Antibody recognition of a bacterial S4 domain-containing protein

This site on a bacterial RNA-binding S4 domain-containing protein posed a mixed chemical problem. Hydrophobic side chains lay among acidic ones across helices, strands and loops, so an antibody Fv had to cover greasy surface without leaving buried polar groups unpaired.

Target: MEIKLRDEYIKLGQALKAANLVDSGVMAKLVIQDGMVTVNGEVEYQRGKKLVDGDIVSLEGEIIKIVK

Starting Fv: VH: QVQLVQSGAEVKKPGASVKVSCKASGYTVGVAHIHWVRQAPGQGLEWMGRIILANGNTKYAPRLQDRVTMTRDTSTSTVYMELSSLRSEDTAVYYCARLLQKGGILMIVWGQGTTVTVSS VL: DVVMTQSPLSLPVTLGQPASISCKSSQSVLDIGGFTYLNWFQQRPGQSPRRLIYKVSNLDSGVPDRFSGSGSGTDFTLKISRVEAEDVGVYYCMQLNDSRMTFGQGTRLEIK

Modelled complex:
């Protein structure tokens, strides 16, 4: 799945919601803080992590690629 | 601790429908993404689709999309796979599976399988 | 769509001898941060699939070290250095691509 950037970046929590992998910002926060989300293969704990072109997010085996 | 428990075996006639359940439990079950995979006798594994427990969003294999429907009940953490217009080639073991990711490690948990027999 | 092609589809092996299974993907397998997301599964008769290897070459918990995986891009290999009787079953490569699990056709390993 791909998310096209509208600005310079998208925040990690926003990306999970935009990809329909979670149903709310509360759920996005919970899964990120529980260490269930990776960015570029590394566990990410910050919901506000800025994602740019080429970043790859994963949750529960689902993949989001950020593209400009 | 993560478990997937499926409903029991089914025997169906051609043209009928079957609905298999998969009850999920354990770590962060509310965010589970549940896949369905089937295996006909002597054949390989065929991915059927995936449902997201939290919001009910689905994705289906193109080959099956006209006949498969996946639903969920969040109060019981149960997902359902319904296959309609059954044919003899739908005889298979049907598995649910969860791809749980934590700490950068992706785990795969399988249900025990549900045998569906479609008599010709 | 991505297609995963295994060879051979049938692999009779003498006990104690090595075995090798090839998996070829029609497109490069997903690589995230230098890690290639290619899995190998074993399915013993009458059982659910069991993961053996993840990220090409990492053994899953409890998997004997006679199993190994290698490869990159589109070409991957599962090896068993010395086949034992308990290794009988069907072996699948698998990748996640666009929210779907894509399996190879399976390789049936038998003791001859």

All structures and outcomes came from computed models of the complex, with nothing measured. Each variant was made from the best design so far, the template, and compared with it. Numbering is sequential along each chain, and residues not assigned to the heavy or light chain are the target's.

1. The model said that changing heavy-chain Gly104 to Ile weakened the interface. Like the glycine, the isoleucine only grazed target Thr38 and Val43, while heavy-chain Gln101 lost its hydrogen bonds to the backbone of Met36 and Ser58. The added bulk may have disturbed the CDR-H3 loop.

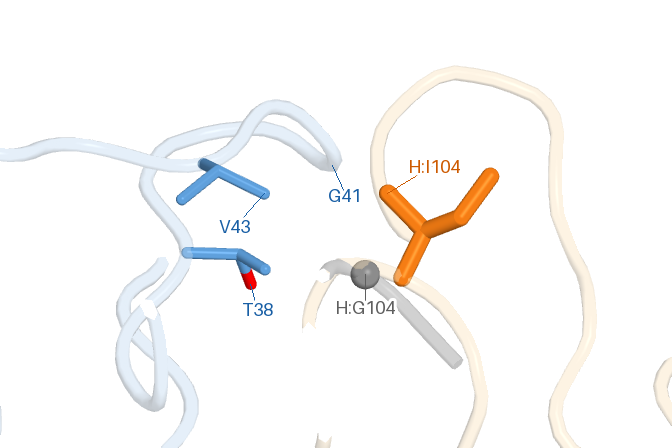
Heavy-chain Gly104 to Ile beside target Thr38, Gly41 and Val43, with the old residue gray, the new orange and the target blue. Each close-up shows one of several predicted models, with close polar atoms joined by dashes; the text goes by what most predictions agree on, which may be fewer bonds.

2. For the heavy-chain Leu99 to Ile variant, predicted binding strength persisted. The isomer packed against target Glu60, which leucine had only brushed, but this brought no clear benefit and the template stood.

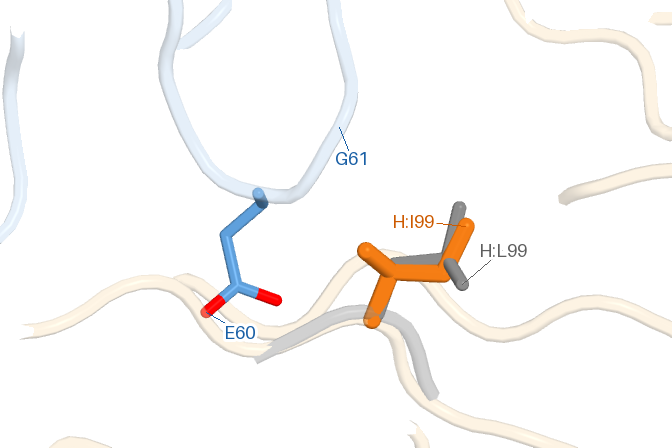
Heavy-chain Leu99 to Ile, with target Glu60 and Gly61.

3. Once heavy-chain Thr28 went to Phe and light-chain Val56 to Ile, the Fv was predicted to grip more tightly, and it became the template. In CDR-H1, threonine had reached only target Met36, whereas the ring also covered Leu30, Val31 and Asp34 on the helix. Heavy-chain Lys102 gained a salt bridge to Asp34. Light-chain position 56 made no steady contact either way, so the ring was the likelier cause, although it was not tested alone.

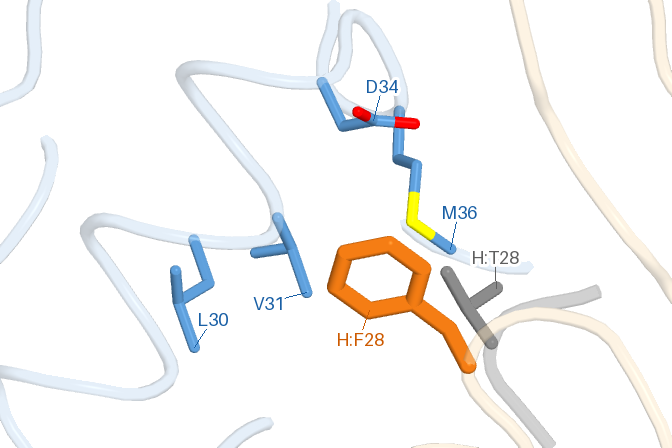
Heavy-chain Thr28 to Phe, with target Leu30, Val31, Asp34 and Met36.

4. In the model, changing heavy-chain Leu99 to Arg, Leu100 to His and Gly104 to Ser greatly weakened the interface. Arginine settled against target Gly61, but heavy-chain Gln101 again lost its bonds to the target backbone. Three peripheral residues had apparently unsettled a neighbour, though their shares could not be separated.

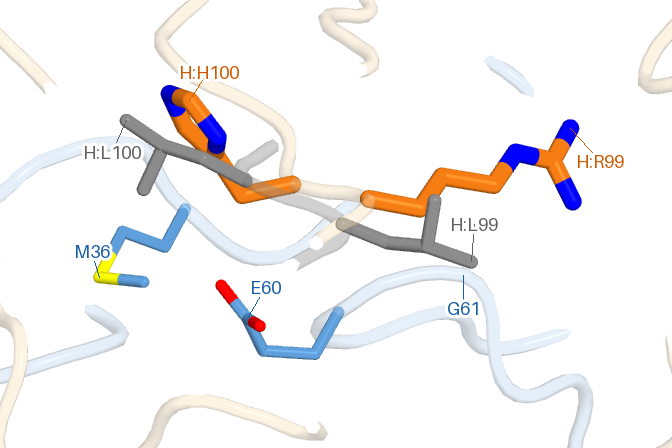
Heavy-chain Leu99 to Arg and Leu100 to His, with target Met36, Glu60 and Gly61.

5. For the heavy-chain Gln101 to Val variant, computed binding strength shrank sharply. Glutamine had hydrogen-bonded to the backbone of target Met36 and Ser58, and to the serine side chain. Valine, short and nonpolar, merely skimmed Met36, suggesting that the position needed the amide's reach and bonding.

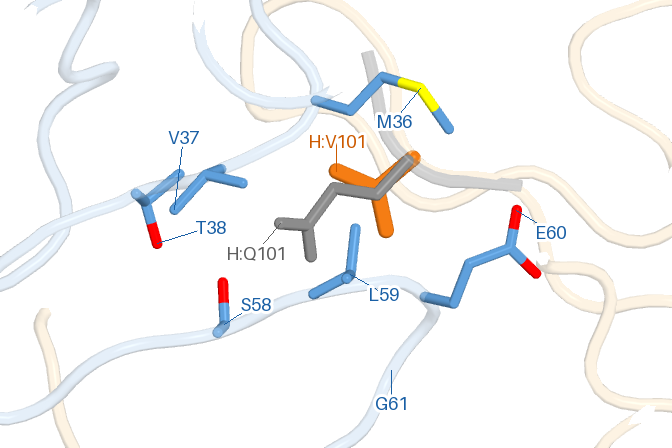
Heavy-chain Gln101 to Val, with target Met36 through Thr38 and Ser58 through Gly61.

6. Once heavy-chain Ile52 went to Trp and Gly104 to Glu, the expected grip was far looser. Tryptophan lay on target Leu21 as isoleucine had, and glutamate hardly reached Val43. Heavy-chain Gln101 lost its packing and backbone bond at Ser58. That bond had gone with each replacement of the glycine, although the tryptophan could also have hurt here.

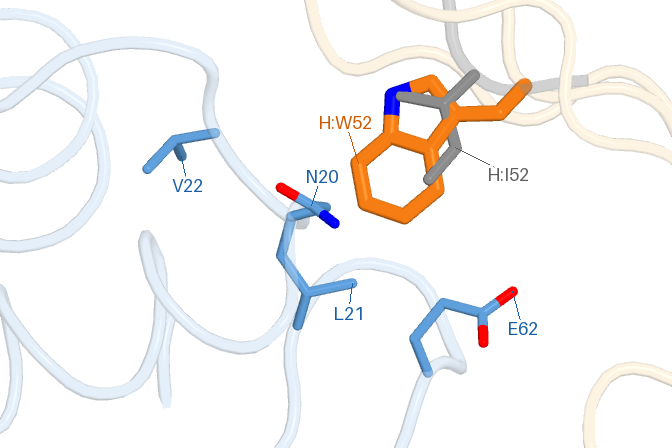
Heavy-chain Ile52 to Trp, with target Asn20, Leu21, Val22 and Glu62.

7. According to the model, changing heavy-chain Phe28 to Val, His33 to Arg and Leu99 to Tyr weakened the interface. Arginine formed a salt bridge with target Glu62, but valine kept only Met36 of the ring's patch, and heavy-chain Lys102 let go of Asp34. Those losses plausibly outweighed the new ion pair.

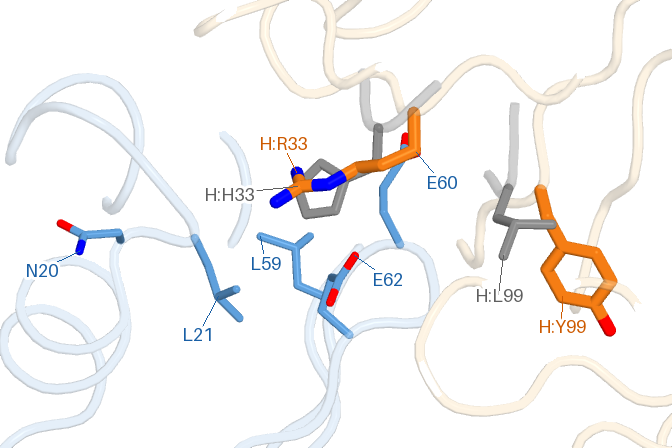
Heavy-chain His33 to Arg and Leu99 to Tyr, with target Leu21, Glu60 and Glu62.

8. For the heavy-chain Lys102 to Ser variant, predicted binding strength fell. The salt bridge to target Asp34 gave way to a faint touch on Gly35. No other contact shifted, which pointed to the charge pair itself as useful.

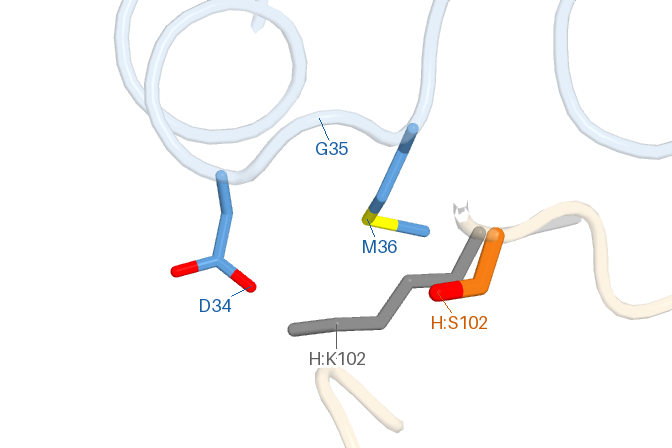
Heavy-chain Lys102 to Ser, with target Asp34, Gly35 and Met36.

9. With heavy-chain Leu100 changed to Lys and light-chain Ser99 to Arg, the modelled grip loosened. Arginine replaced serine's hydrogen bond to target Glu62 with a salt bridge, but lysine scarcely met Glu60, and packing on Leu21 and Ile63 was lost elsewhere. Adding positive charge near these acids was evidently not enough.

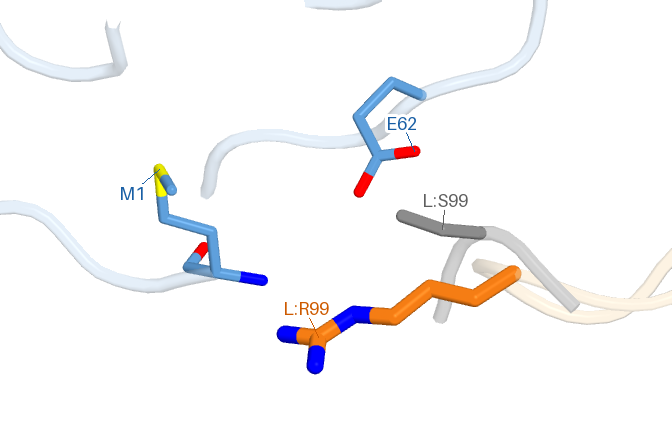
Light-chain Ser99 to Arg, with target Met1 and Glu62.

10. The model said that changing heavy-chain Arg98 to Lys weakened the interface severely. The salt bridge to target Glu60 survived, yet the backbone of heavy-chain His33 lost its bond to that residue, and heavy-chain Asn55 lost the backbone of Asn20. The broad guanidinium group may have maintained a geometry that lysine's amine could not.

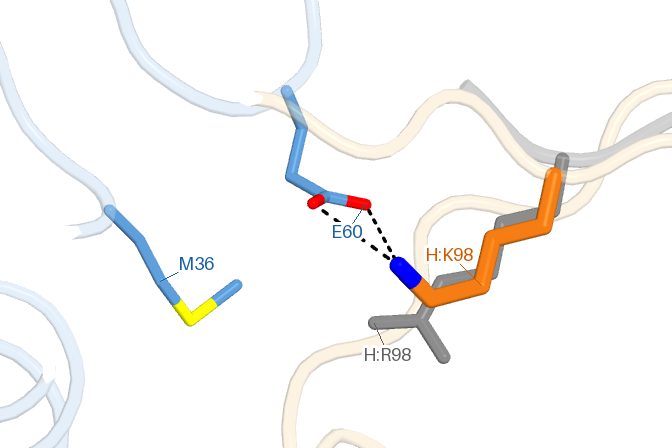
Heavy-chain Arg98 to Lys, with target Met36 and Glu60.

11. For the variant combining heavy-chain Phe28 to Pro, His33 to Thr and Ile52 to Leu, computed binding strength held about level, and the template stayed. Proline kept only target Met36, threonine retained the backbone bond to Glu60, and leucine contacted Glu62 in place of Leu21. The Asp34 salt bridge also vanished, and the contacts did not explain why these losses cost so little.

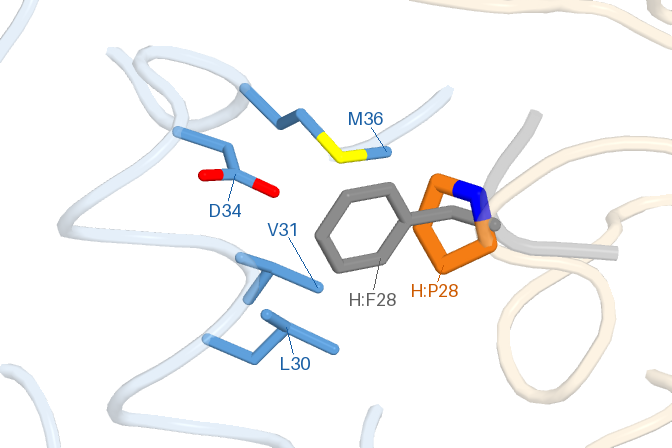
Heavy-chain Phe28 to Pro, with target Leu30, Val31, Asp34 and Met36.

12. Once heavy-chain Arg50 went to Lys, the Fv was predicted to grip about as tightly as the template, which was retained. Both side chains paired with target Glu62, so a positive charge seemed sufficient at this CDR-H2 position.

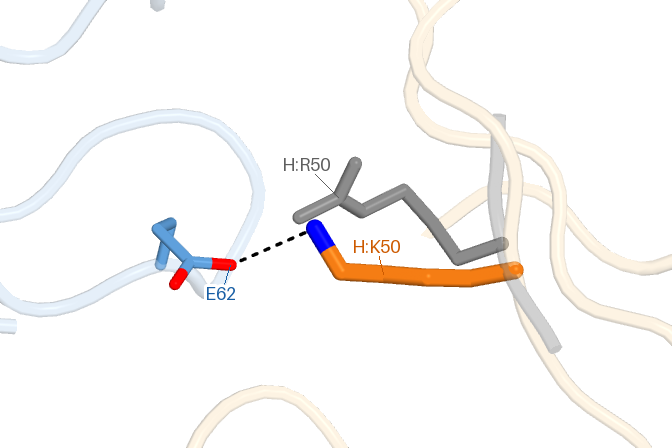
Heavy-chain Arg50 to Lys, with target Glu62.

13. In the model, changing heavy-chain Leu100 to Lys and Gln101 to Met left a much weaker interface. Lysine stayed marginal, while methionine rested on target Thr38 without glutamine's bonds to Met36 and Ser58. Together with the valine result, this suggested that length could not replace hydrogen bonding.

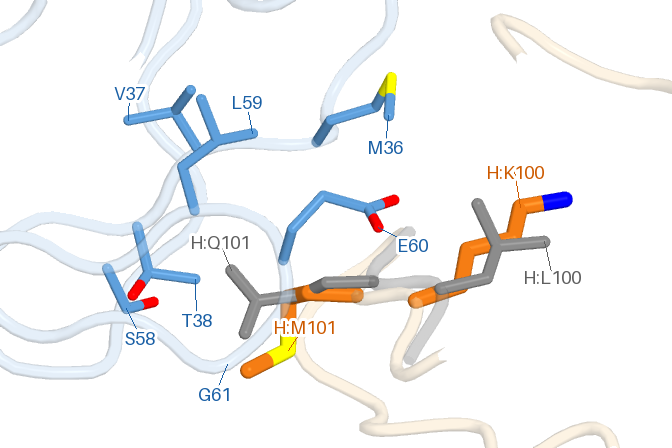
Heavy-chain Leu100 to Lys and Gln101 to Met, with target Met36, Thr38, Ser58 and Glu60.

14. For the light-chain Ile32 to Val variant, predicted binding strength was essentially unchanged, and valine was not adopted. This CDR-L1 residue kept target Ile56 and exchanged Ile63 for Asn40, apparently an even trade.

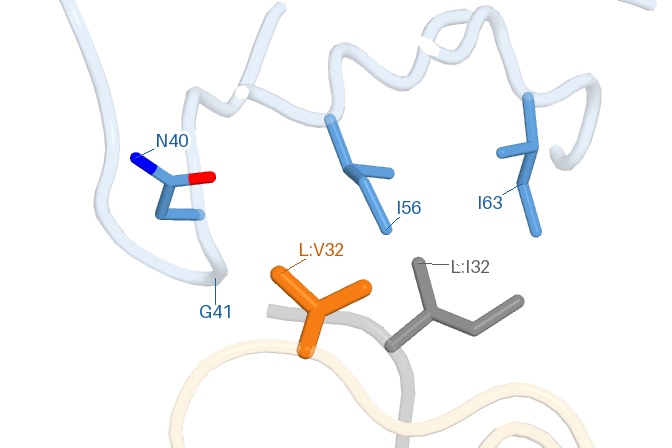
Light-chain Ile32 to Val, with target Asn40, Gly41, Ile56 and Ile63.

15. Once heavy-chain His33 went to Thr, with light-chain Gly33 to Asp and Phe35 to Val, the modelled grip tightened, and all three entered the template. Threonine kept the backbone bond to target Glu60 but gave up histidine's hydrogen bond to Glu62, against which heavy-chain Arg50 and Ile52 now packed. Aspartate reached Ile56, where glycine had only grazed Asn40, and valine brushed Gly41. Better packing may have helped, but no single change could be credited.

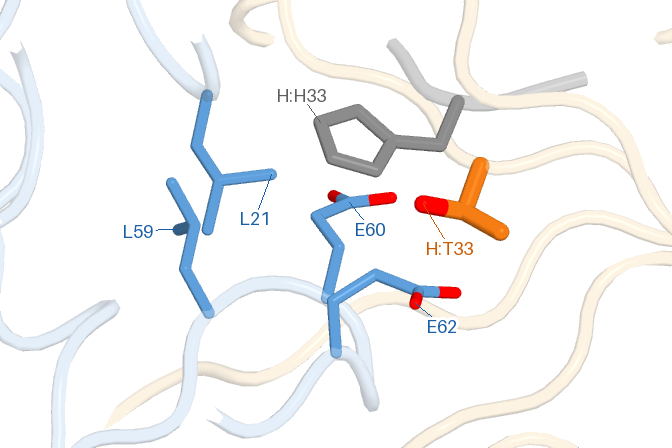
Heavy-chain His33 to Thr, with target Leu21, Leu59, Glu60 and Glu62.

16. The model said that changing heavy-chain Arg98 to Phe and Leu100 to Val, with light-chain Ser99 to Thr, greatly weakened the interface. The Fv could not be placed reliably, so its new contacts were unknown. Losing arginine's salt bridge to target Glu60 was a reasonable suspect.

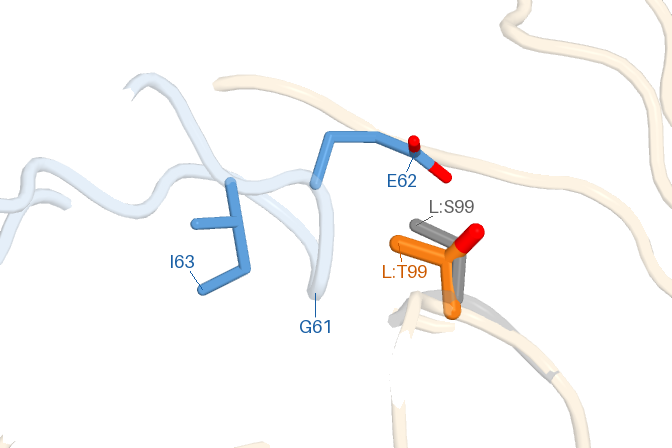
Light-chain Ser99 to Thr, overlaid on the earlier design's pose, with target Gly61, Glu62 and Ile63.

17. For the variant with heavy-chain Ile52 to Tyr and Arg98 to Asn, predicted binding strength dropped steeply. Tyrosine added a hydrogen bond to the backbone of target Leu21, but asparagine offered Glu60 only a neutral hydrogen bond. The missing arginine again seemed the likelier cause.

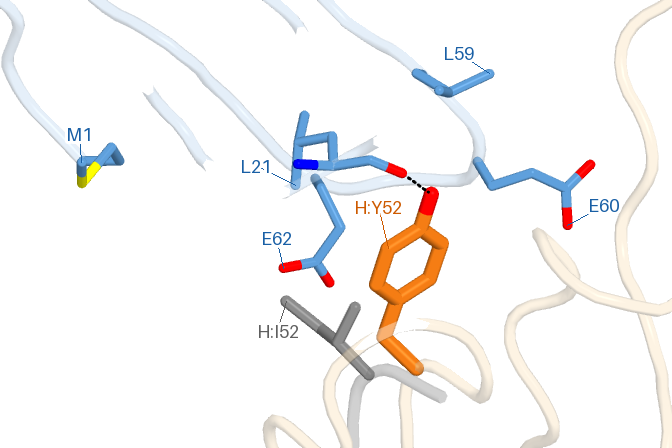
Heavy-chain Ile52 to Tyr, with target Leu21, Leu59, Glu60 and Glu62.

18. Once light-chain Asp31 went to Asn, the Fv was expected to grip more tightly, and the change was kept. Aspartate had made no steady contact and asparagine only brushed target Ile63, so the contacts explained little. Removing a negative charge near an acidic surface may have eased repulsion.

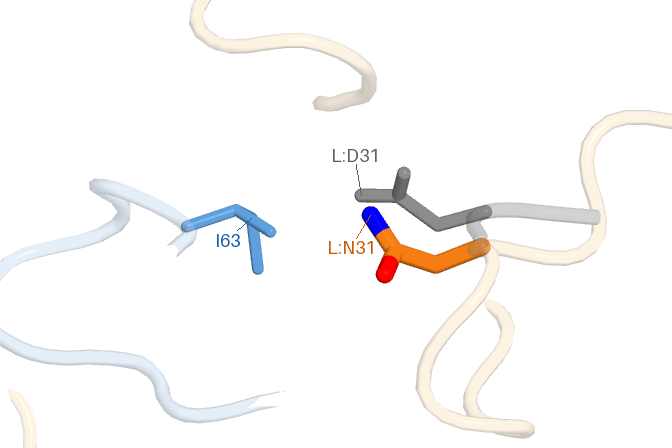
Light-chain Asp31 to Asn, with target Ile63.

The best design was variant 18, carrying heavy-chain Thr28 to Phe and His33 to Thr, and light-chain Asp31 to Asn, Gly33 to Asp, Phe35 to Val and Val56 to Ile. It was predicted to bind far better than the starting Fv, through a confidently modelled interface.

Final Fv: VH: QVQLVQSGAEVKKPGASVKVSCKASGYFVGVATIHWVRQAPGQGLEWMGRIILANGNTKYAPRLQDRVTMTRDTSTSTVYMELSSLRSEDTAVYYCARLLQKGGILMIVWGQGTTVTVSS VL: DVVMTQSPLSLPVTLGQPASISCKSSQSVLNIDGVTYLNWFQQRPGQSPRRLIYKISNLDSGVPDRFSGSGSGTDFTLKISRVEAEDVGVYYCMQLNDSRMTFGQGTRLEIK

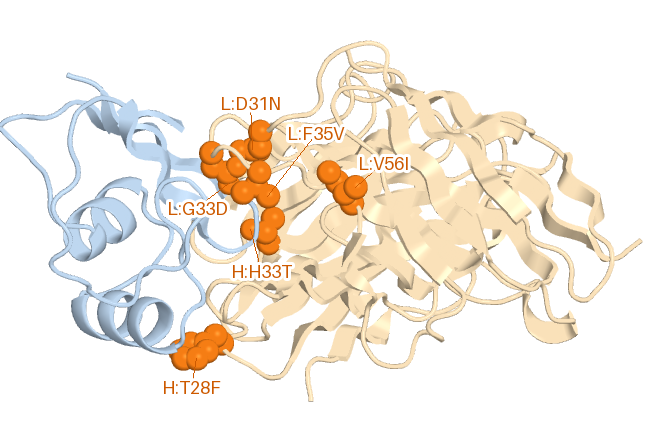
The final complex, with the target pale blue, the Fv pale orange and side chains differing from the start as orange spheres.

Overall, the predictions favored specific partners for the target's acids: arginine at heavy-chain 98 for Glu60, arginine or lysine at heavy-chain 50 for Glu62, and lysine at heavy-chain 102 for Asp34. They also favored glutamine over nonpolar residues at heavy-chain 101, although its earlier hydrogen bonds were not among the final model's contacts. Around these, the preferred design placed heavy-chain Phe28 on the helix and Met36, heavy-chain Ile52 on Leu21, and light-chain Ile32 and Asp33 on Ile56, with some tolerance for substitution in this packing. Neutral asparagine was preferred to aspartate at light-chain 31. The predictions argued against replacing heavy-chain Arg98 even with lysine, putting a side chain on heavy-chain Gly104, or assuming that an extra salt bridge would repay lost packing.